# Nanobody replacements at a helical surface of acyl carrier protein

The nanobody covers a mostly helical surface of a bacterial acyl carrier protein, where a hydrophobic patch lies between an acidic edge and a lysine.

Target sequence: MILTKAELFSKVTEVLVDHFELEQSLIKPEARLLEDLDLDSIDGIELILKLEEQYGEKISAENLKAARTVQDVVNALDNLVLTGDEQNGDSGSTQEK

Starting nanobody: DVQLVESGGGLVQPGGSLRLSCAASGFTFSLHLMSWFRQAPGKEREFIGAILTSSGRTYYADSEKGRFTISRDNSKNTLYLQMNSLRPEDTAVYYCAADDEGGIFSFLNPDYWGQGTLVTVSS

Predicted starting complex, target first:
């Protein structure tokens, strides 16, 4: 299924509201995950696992390790969803870290 | 220079308990996500769990729930893994890990690893 960035934002917001009990009004593209939303690294683990559950695909560490805002998470997911079928032949990358 | 040094491994009988330590230096310990991993012979490295050293909040992999406890002592810059009800399948080299930078997704690819400490569970 191909989702727009707006649809991805809504899905991420749904997880933040339902799982993390955040106020929807706090969740903006520019909201910082740690500083504005009070999510810590344990929340980061849970957020990734919840998102992988929804998409059925492992989320790359490279795409998300630098993410600071809600929009950064959406952009990382958009890259996977939009290019999932077109994911190129770099599948030989090491993954054991 | 970041250094992580695990200790406390050894031979233990099934049903026994063991406490591992990870001494850390070269970074601000109280502001990091610290993790435990293990690697059994012939298997891929496996995530055990993590602790946020500032708050003490933890996450455990499902298979390890209830038997292992992660803790830390910020005054000693030391991470601990308490293992109870040990089984032969827990035999592995146990590693602690940390990363260089503290984003909320830092657990995905830890930058620093200890040398490992061997735990053997055998009757």
């Amino acid at each position: 299924m191909i989702l727009t960035k707006a649809e991805l934002f809504s899905k991420v917001t749904e997880v933040l509201v339902d799982h993390f009990e955040l106020e929807q009004s706090l969740i903006k593209p520019e909201a910082r995950l740690l500083e504005d939303l009070d999510l810590d690294s344990i929340d980061g683990i849970e957020l990734i696992l919840k998102l992988e559950e929804q998409y059925g695909e492992k989320i790359s560490a490279e795409n998300l390790k630098a993410a600071r805002t809600v929009q950064d998470v959406v952009n990382a997911l958009d890259n996977l969803v939009l290019t999932g079928d077109e994911q190129n032949g770099d599948s030989g990358s090491t993954q054991e870290k | 220079d970041v250094q992580l040094v695990e200790s406390g491994g050894g031979l233990v009988q099934p049903g026994g308990s063991l406490r591992l330590s990870c001494a850390a230096s070269g970074f601000t310990f109280s502001l990091h996500l610290m993790s435990w991993f293990r690697q059994a012979p012939g298997k891929e490295r496996e995530f055990i769990g993590a602790i946020l050293t500032s708050s003490g909040r933890t996450y455990y992999a499902d298979s390890e729930k209830g038997r292992f406890t992660i803790s830390r002592d910020n005054s000693k810059n030391t991470l601990y893994l308490q293992m109870n009800s040990l089984r032969p399948e827990d035999t592995a080299v146990y590693y602690c890990a940390a990363d260089d930078e503290g984003g909320i997704f830092s657990f995905l690819n830890p930058d620093y690893w200890g040398q490992g400490t061997l735990v053997t569970v055998s009757s």

Numbering runs sequentially along each chain, without an antibody scheme. The binder's CDR2 loop meets the acidic edge around target Asp40, while CDR3 covers the hydrophobic patch and reaches target Lys65. Every structure and every gain, loss or tie described here is computed rather than measured. Each design is compared with the reference, the best so far, which is initially the starting nanobody.

## Arginine 57 to tyrosine

Binder Arg57, in CDR2, forms salt bridges with target Asp40 and Asp43 and rests against Ile42. With tyrosine, the binder is predicted to grip the target far worse. The variant cannot be placed reliably, but losing a positive charge beside the aspartates is a plausible cause.

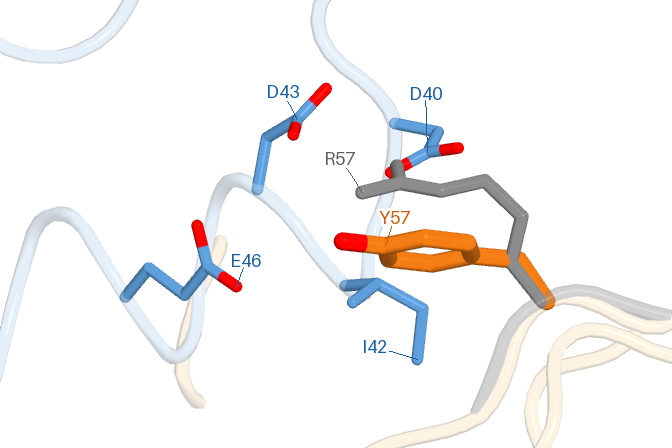
Arginine 57 to tyrosine, overlaid on the reference pose, with the old side chain gray, the new one orange, and target Asp40, Ile42, Asp43 and Glu46 blue. Here and below, any dashes link polar atoms that lie close in one sampled model; the discussion ignores those that don't recur across predictions.

## Threonine 58 to valine

Binder Thr58, in CDR2, only grazes target Ile42. Assuming the binder acquires valine, the complex is expected to be about as stable as before. Valine makes the same marginal contact, suggesting that the hydroxyl matters little.

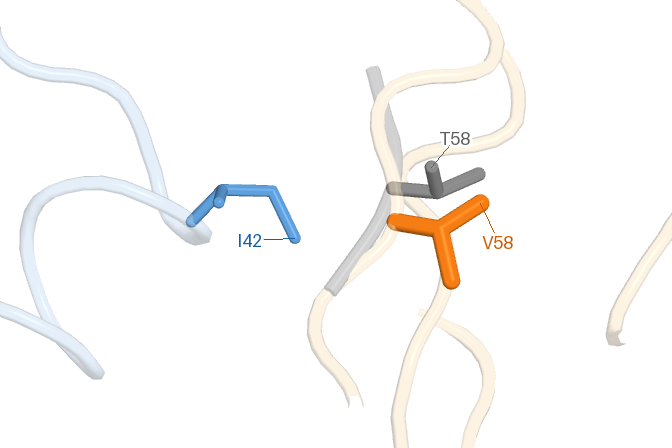
Threonine 58 to valine, with target Ile42.

## Serine 106 to alanine

Binder Ser106, in CDR3, brushes target Ser41 and Lys65. Modelling places the alanine replacement level with the reference. Alanine has no lasting target contact, so those light touches appear dispensable.

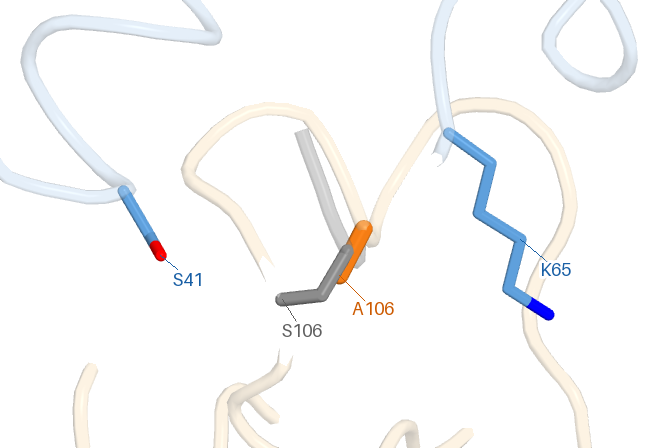
Serine 106 to alanine, with target Ser41 and Lys65.

## Arginine 57 to methionine and aspartate 99 to asparagine

Binder Arg57 pairs with the target aspartates, while Asp99 in CDR3 just reaches target Lys65. The predicted effect of these replacements on binding is detrimental. Met57 retains only target Ile42, and Asn99 makes no persistent contact. The lost salt bridges are the likely cost, although neither replacement is tested alone.

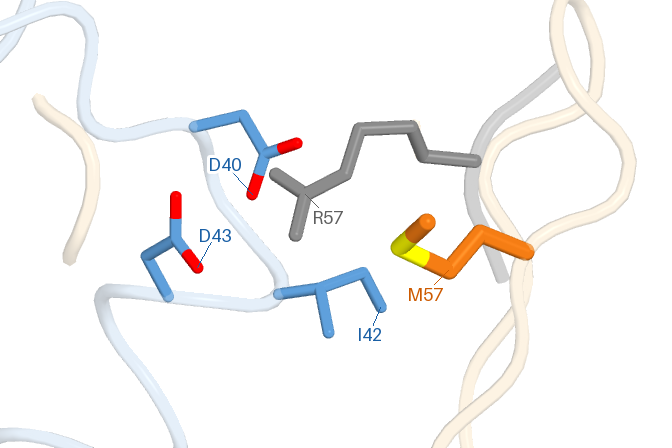
Arginine 57 to methionine, with target Asp40, Ile42 and Asp43.

## Serine 55 to aspartate

Binder Ser55, in CDR2, has no lasting contact with the target. With aspartate, the modelled grip is about the same. The new side chain also stays clear, which may explain why an acidic target tolerates the added negative charge.

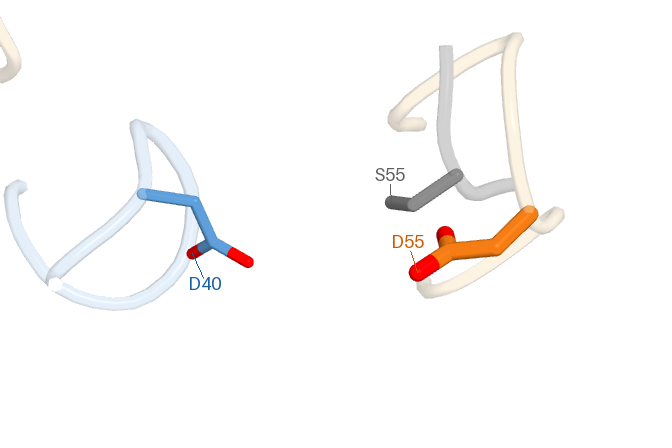
Serine 55 to aspartate, with target Asp40.

## Tyrosine 59 to leucine and phenylalanine 105 to aspartate

Binder Tyr59, in CDR2, lies along target Ile42, Ile45, Glu46 and Leu49. Phe105, in CDR3, nestles among target Leu33, Gly44, Leu47, Ile48, Leu64, Ala67 and Val73. Given both replacements, the complex is predicted to be less stable.

Leu59 loses target Leu49, and Asp105 touches only target Leu64 and Lys65. Other contacts shift too: binder Ile104 leaves target Leu39 and Asp40, while binder Gly102 gains a backbone hydrogen bond to target Ser41. A carboxylate probably suits the hydrophobic pocket poorly, though either replacement may contribute.

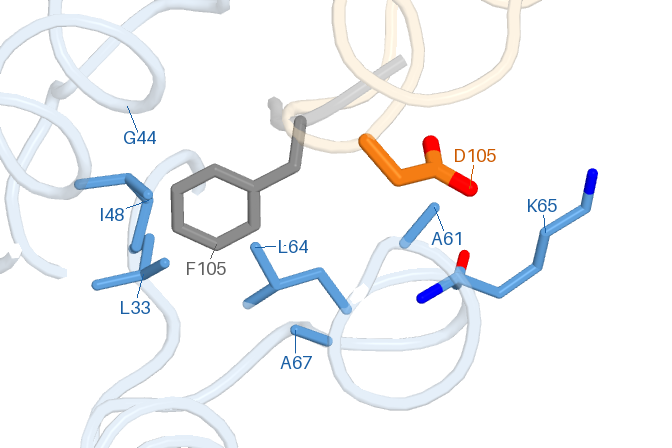
Phenylalanine 105 to aspartate, with target residues including Leu33, Ile48, Leu64 and Lys65.

## Aspartate 99 to glycine

Binder Asp99 makes only glancing contact with target Lys65. Modelling places the glycine replacement above the reference, and it is carried forward. Gly99 has no steady partner on the target, so contacts do not explain the gain. Its backbone freedom might help CDR3 settle.

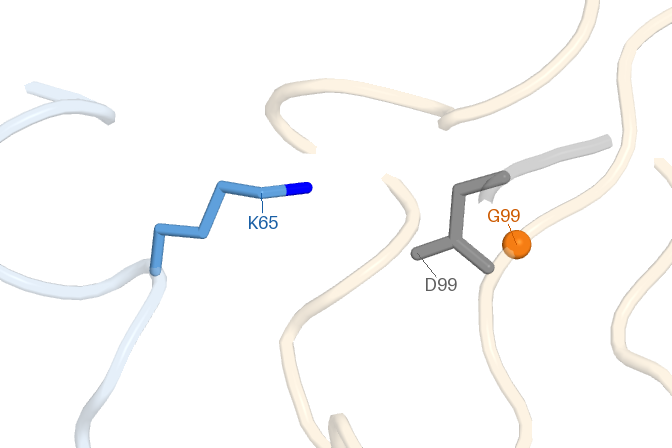
Aspartate 99 to glycine, with target Lys65.

## Phenylalanine 105 to methionine and leucine 108 to tyrosine

Binder Phe105 fills the hydrophobic pocket, and its CDR3 neighbor Leu108 rests on target Ala61 and Leu64. The computed effect on binding is strongly detrimental. Met105 loses target Leu33, Ala67 and Val73, while Tyr108 keeps target Ala61 but trades Leu64 for Ile48 and Lys58. An underfilled pocket, extra bulk at 108, or both could be responsible.

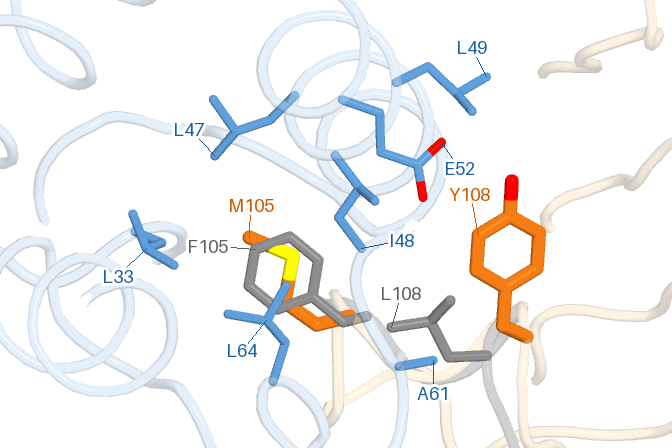
Phenylalanine 105 to methionine and leucine 108 to tyrosine, with target residues including Leu33, Ile48, Ala61 and Leu64.

## Asparagine 109 to aspartate

Binder Asn109, in CDR3, leans on target Lys65 and makes a backbone hydrogen bond to it. With aspartate, the binder is expected to hold the target about as well. The packing disappears but the hydrogen bond stays, suggesting that this side chain adds little.

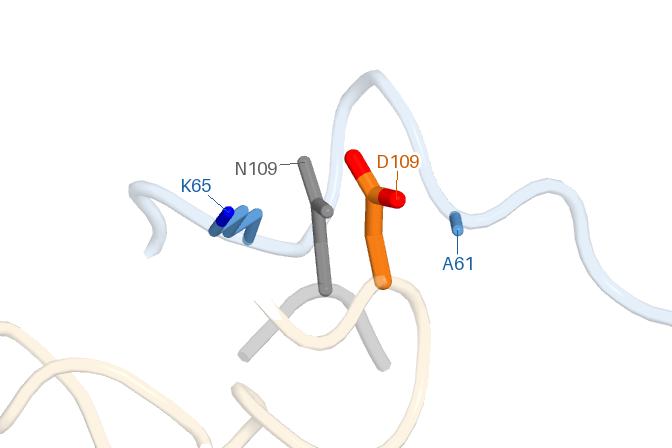
Asparagine 109 to aspartate, with target Ala61 and Lys65.

## Tyrosine 59 to valine and asparagine 109 to serine

Binder Tyr59 spans the target helix from Ile42 to Leu49, and binder Asn109 meets target Lys65. If the binder takes both replacements, the modelled complex is less stable.

Val59 loses target Glu46 and Leu49, although binder Leu33 and Phe47 now reach target Ile45. Ser109 keeps only the backbone hydrogen bond. Since Asp109 does likewise without penalty, the shorter side chain at 59 is the likelier cause.

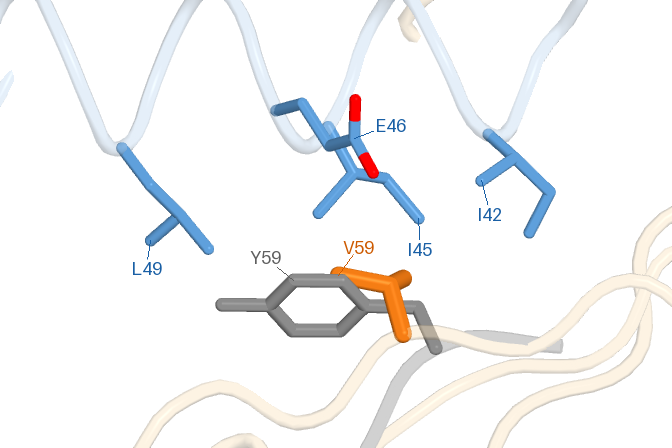
Tyrosine 59 to valine, with target Ile42, Ile45, Glu46 and Leu49.

## Leucine 52 to threonine

Binder Leu52, in CDR2, sits against target Asp40 and Ile42. The prediction puts threonine far below the reference. Thr52 touches the same residues, while binder Tyr59 loses target Glu46. This hardly explains so large a drop, but a smaller, polar, beta-branched residue may support CDR2 packing less well.

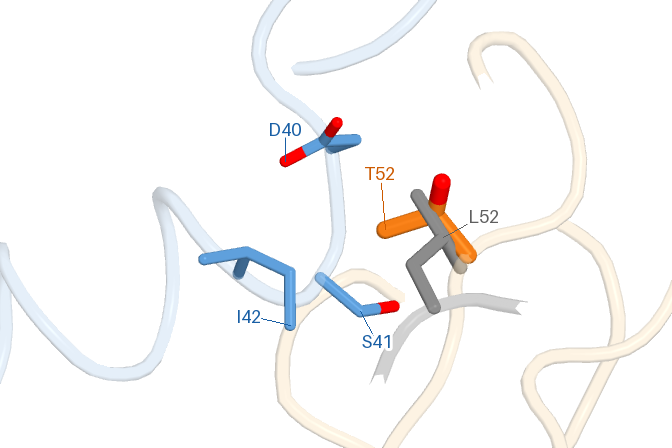
Leucine 52 to threonine, with target Asp40, Ser41 and Ile42.

## Histidine 32 to tyrosine and serine 106 to alanine

In the current reference, neither binder His32, in CDR1, nor Ser106 contacts the target consistently. The predicted effect of the pair on binding is favorable, and both join Gly99 in the reference. Neither new residue engages the target, so the benefit may be indirect, perhaps through loop shape. Ala106 alone is neutral in the starting nanobody, which hints at Tyr32, but the different background leaves the credit uncertain.

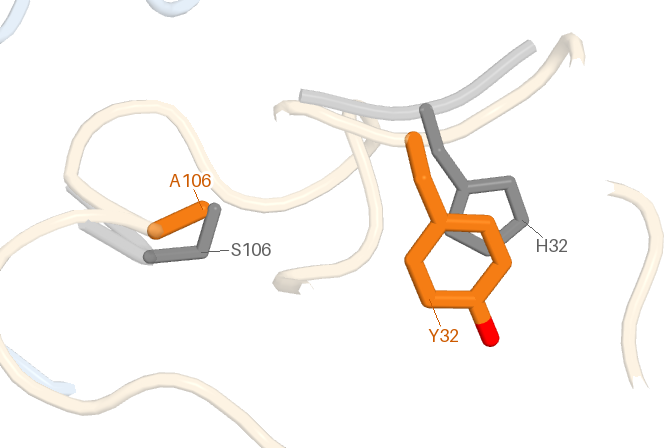
Histidine 32 to tyrosine and serine 106 to alanine, with no target residue near enough to draw.

## Alanine 50 to tyrosine and phenylalanine 105 to isoleucine

Binder Ala50, in CDR2, lightly touches target Ile42 and Ile45, while binder Phe105 occupies the pocket. With both replacements, the predicted grip is far worse. No dependable arrangement of the complex emerges, so the new contacts are unknown. Crowding at 50 and loss of the flat ring at 105 are both possible causes.

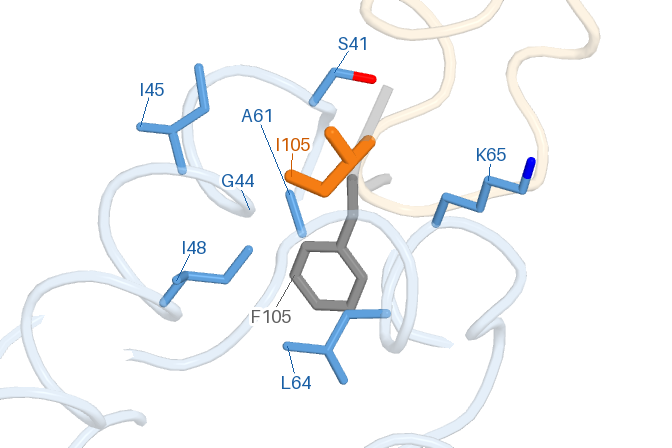
Phenylalanine 105 to isoleucine, with target residues including Gly44, Ile45, Ile48 and Leu64.

## Glycine 103 to glutamine

Binder Gly103, in CDR3, skims target Leu34 and Ser41. Once the binder acquires glutamine, the complex is expected to be more stable, and this design becomes the reference. Gln103 keeps those faint contacts and also brushes target Lys65. That is a thin explanation, though a polar side chain may suit the rim, and replacing glycine may stiffen the loop.

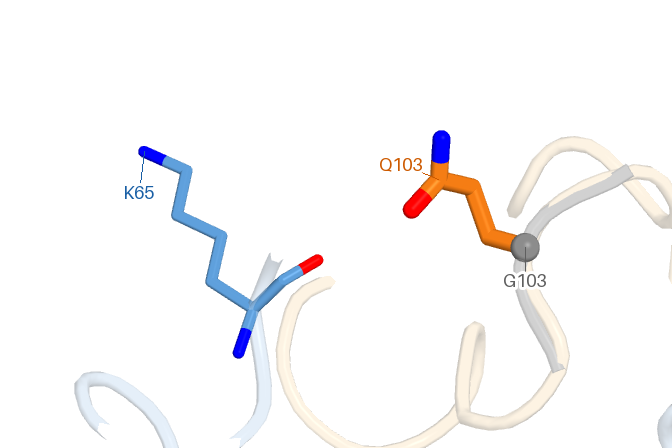
Glycine 103 to glutamine, with target Lys65.

## Phenylalanine 105 to leucine and phenylalanine 107 to leucine

Binder Phe105 reaches into the pocket, while Phe107, also in CDR3, covers target Ile45 and Ile48. Modelling ranks this design far below the reference. Leu105 keeps only target Gly44, Ile48 and Leu64, and Leu107 only target Ile45. Binder Arg57 gains a salt bridge to target Glu46, while binder Leu33 loses target Ser41. Hydrophobicity without the reach of the rings appears insufficient.

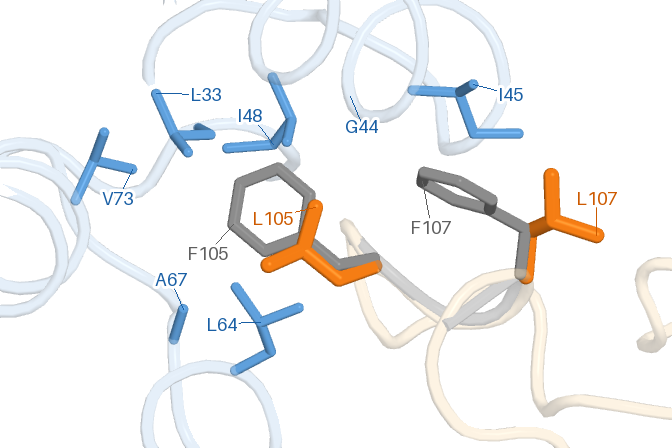
Phenylalanines 105 and 107 to leucine, with target residues including Leu33, Ile45, Ile48 and Val73.

## Phenylalanine 105 to leucine and phenylalanine 107 to histidine

The same binder phenylalanines both touch target Ile48 in the reference. The computed effect of this pair on binding is strongly detrimental. His107 preserves contact with target Ile45 and Ile48, and binder Leu108 gains Ile48, but Leu105 again misses target Leu33, Leu47, Ala67 and Val73. This shared loss points to position 105, although a cost from the more polar histidine cannot be excluded.

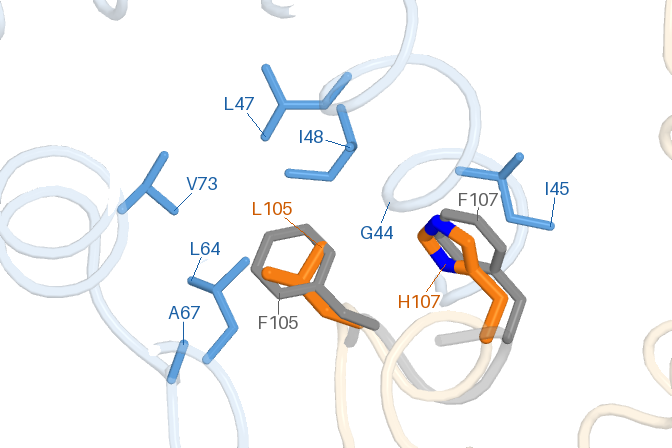
Phenylalanine 105 to leucine and phenylalanine 107 to histidine, with target residues including Ile45, Leu47, Ile48 and Val73.

## The resulting nanobody

The best design overall carries histidine 32 to tyrosine, aspartate 99 to glycine, glycine 103 to glutamine and serine 106 to alanine. It is predicted to bind far better than the starting nanobody, with moderate confidence in the modelled interface.

Final sequence: DVQLVESGGGLVQPGGSLRLSCAASGFTFSLYLMSWFRQAPGKEREFIGAILTSSGRTYYADSEKGRFTISRDNSKNTLYLQMNSLRPEDTAVYYCAAGDEGQIFAFLNPDYWGQGTLVTVSS

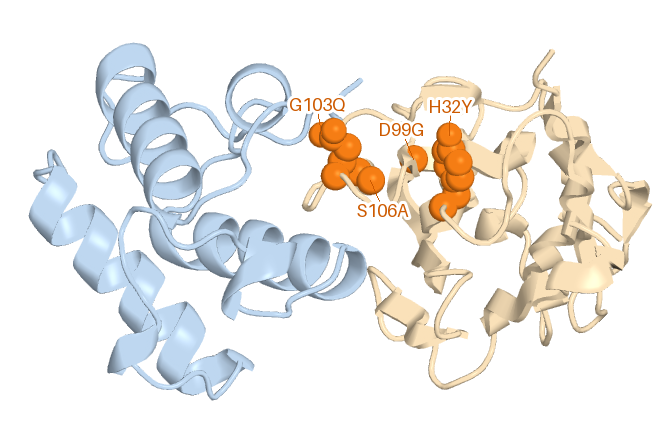
The whole final complex, with the target pale blue, the binder pale orange and the side chains that differ from the start as orange spheres.

## What this target wants from a binder

The predictions favor a hydrophobic CDR3, with Phe105 filling the pocket lined by target Leu33, Leu47, Leu64 and Val73, and binder Ile104, Phe107 and Leu108 covering its surroundings. In CDR2, they favor a positive Arg57 facing target Asp40 and Asp43, a nonpolar Leu52 against target Ile42, and an aromatic Tyr59 long enough to reach target Leu49.

They disfavor removing the charge at 57 or putting threonine at 52. Every design that shortens Tyr59 or replaces Phe105 also fares worse, though always with a second replacement present. The predicted gains come from CDR1 and CDR3 positions with little or no target contact, so the favored approach is to keep the main contacts and vary the loop residues around them.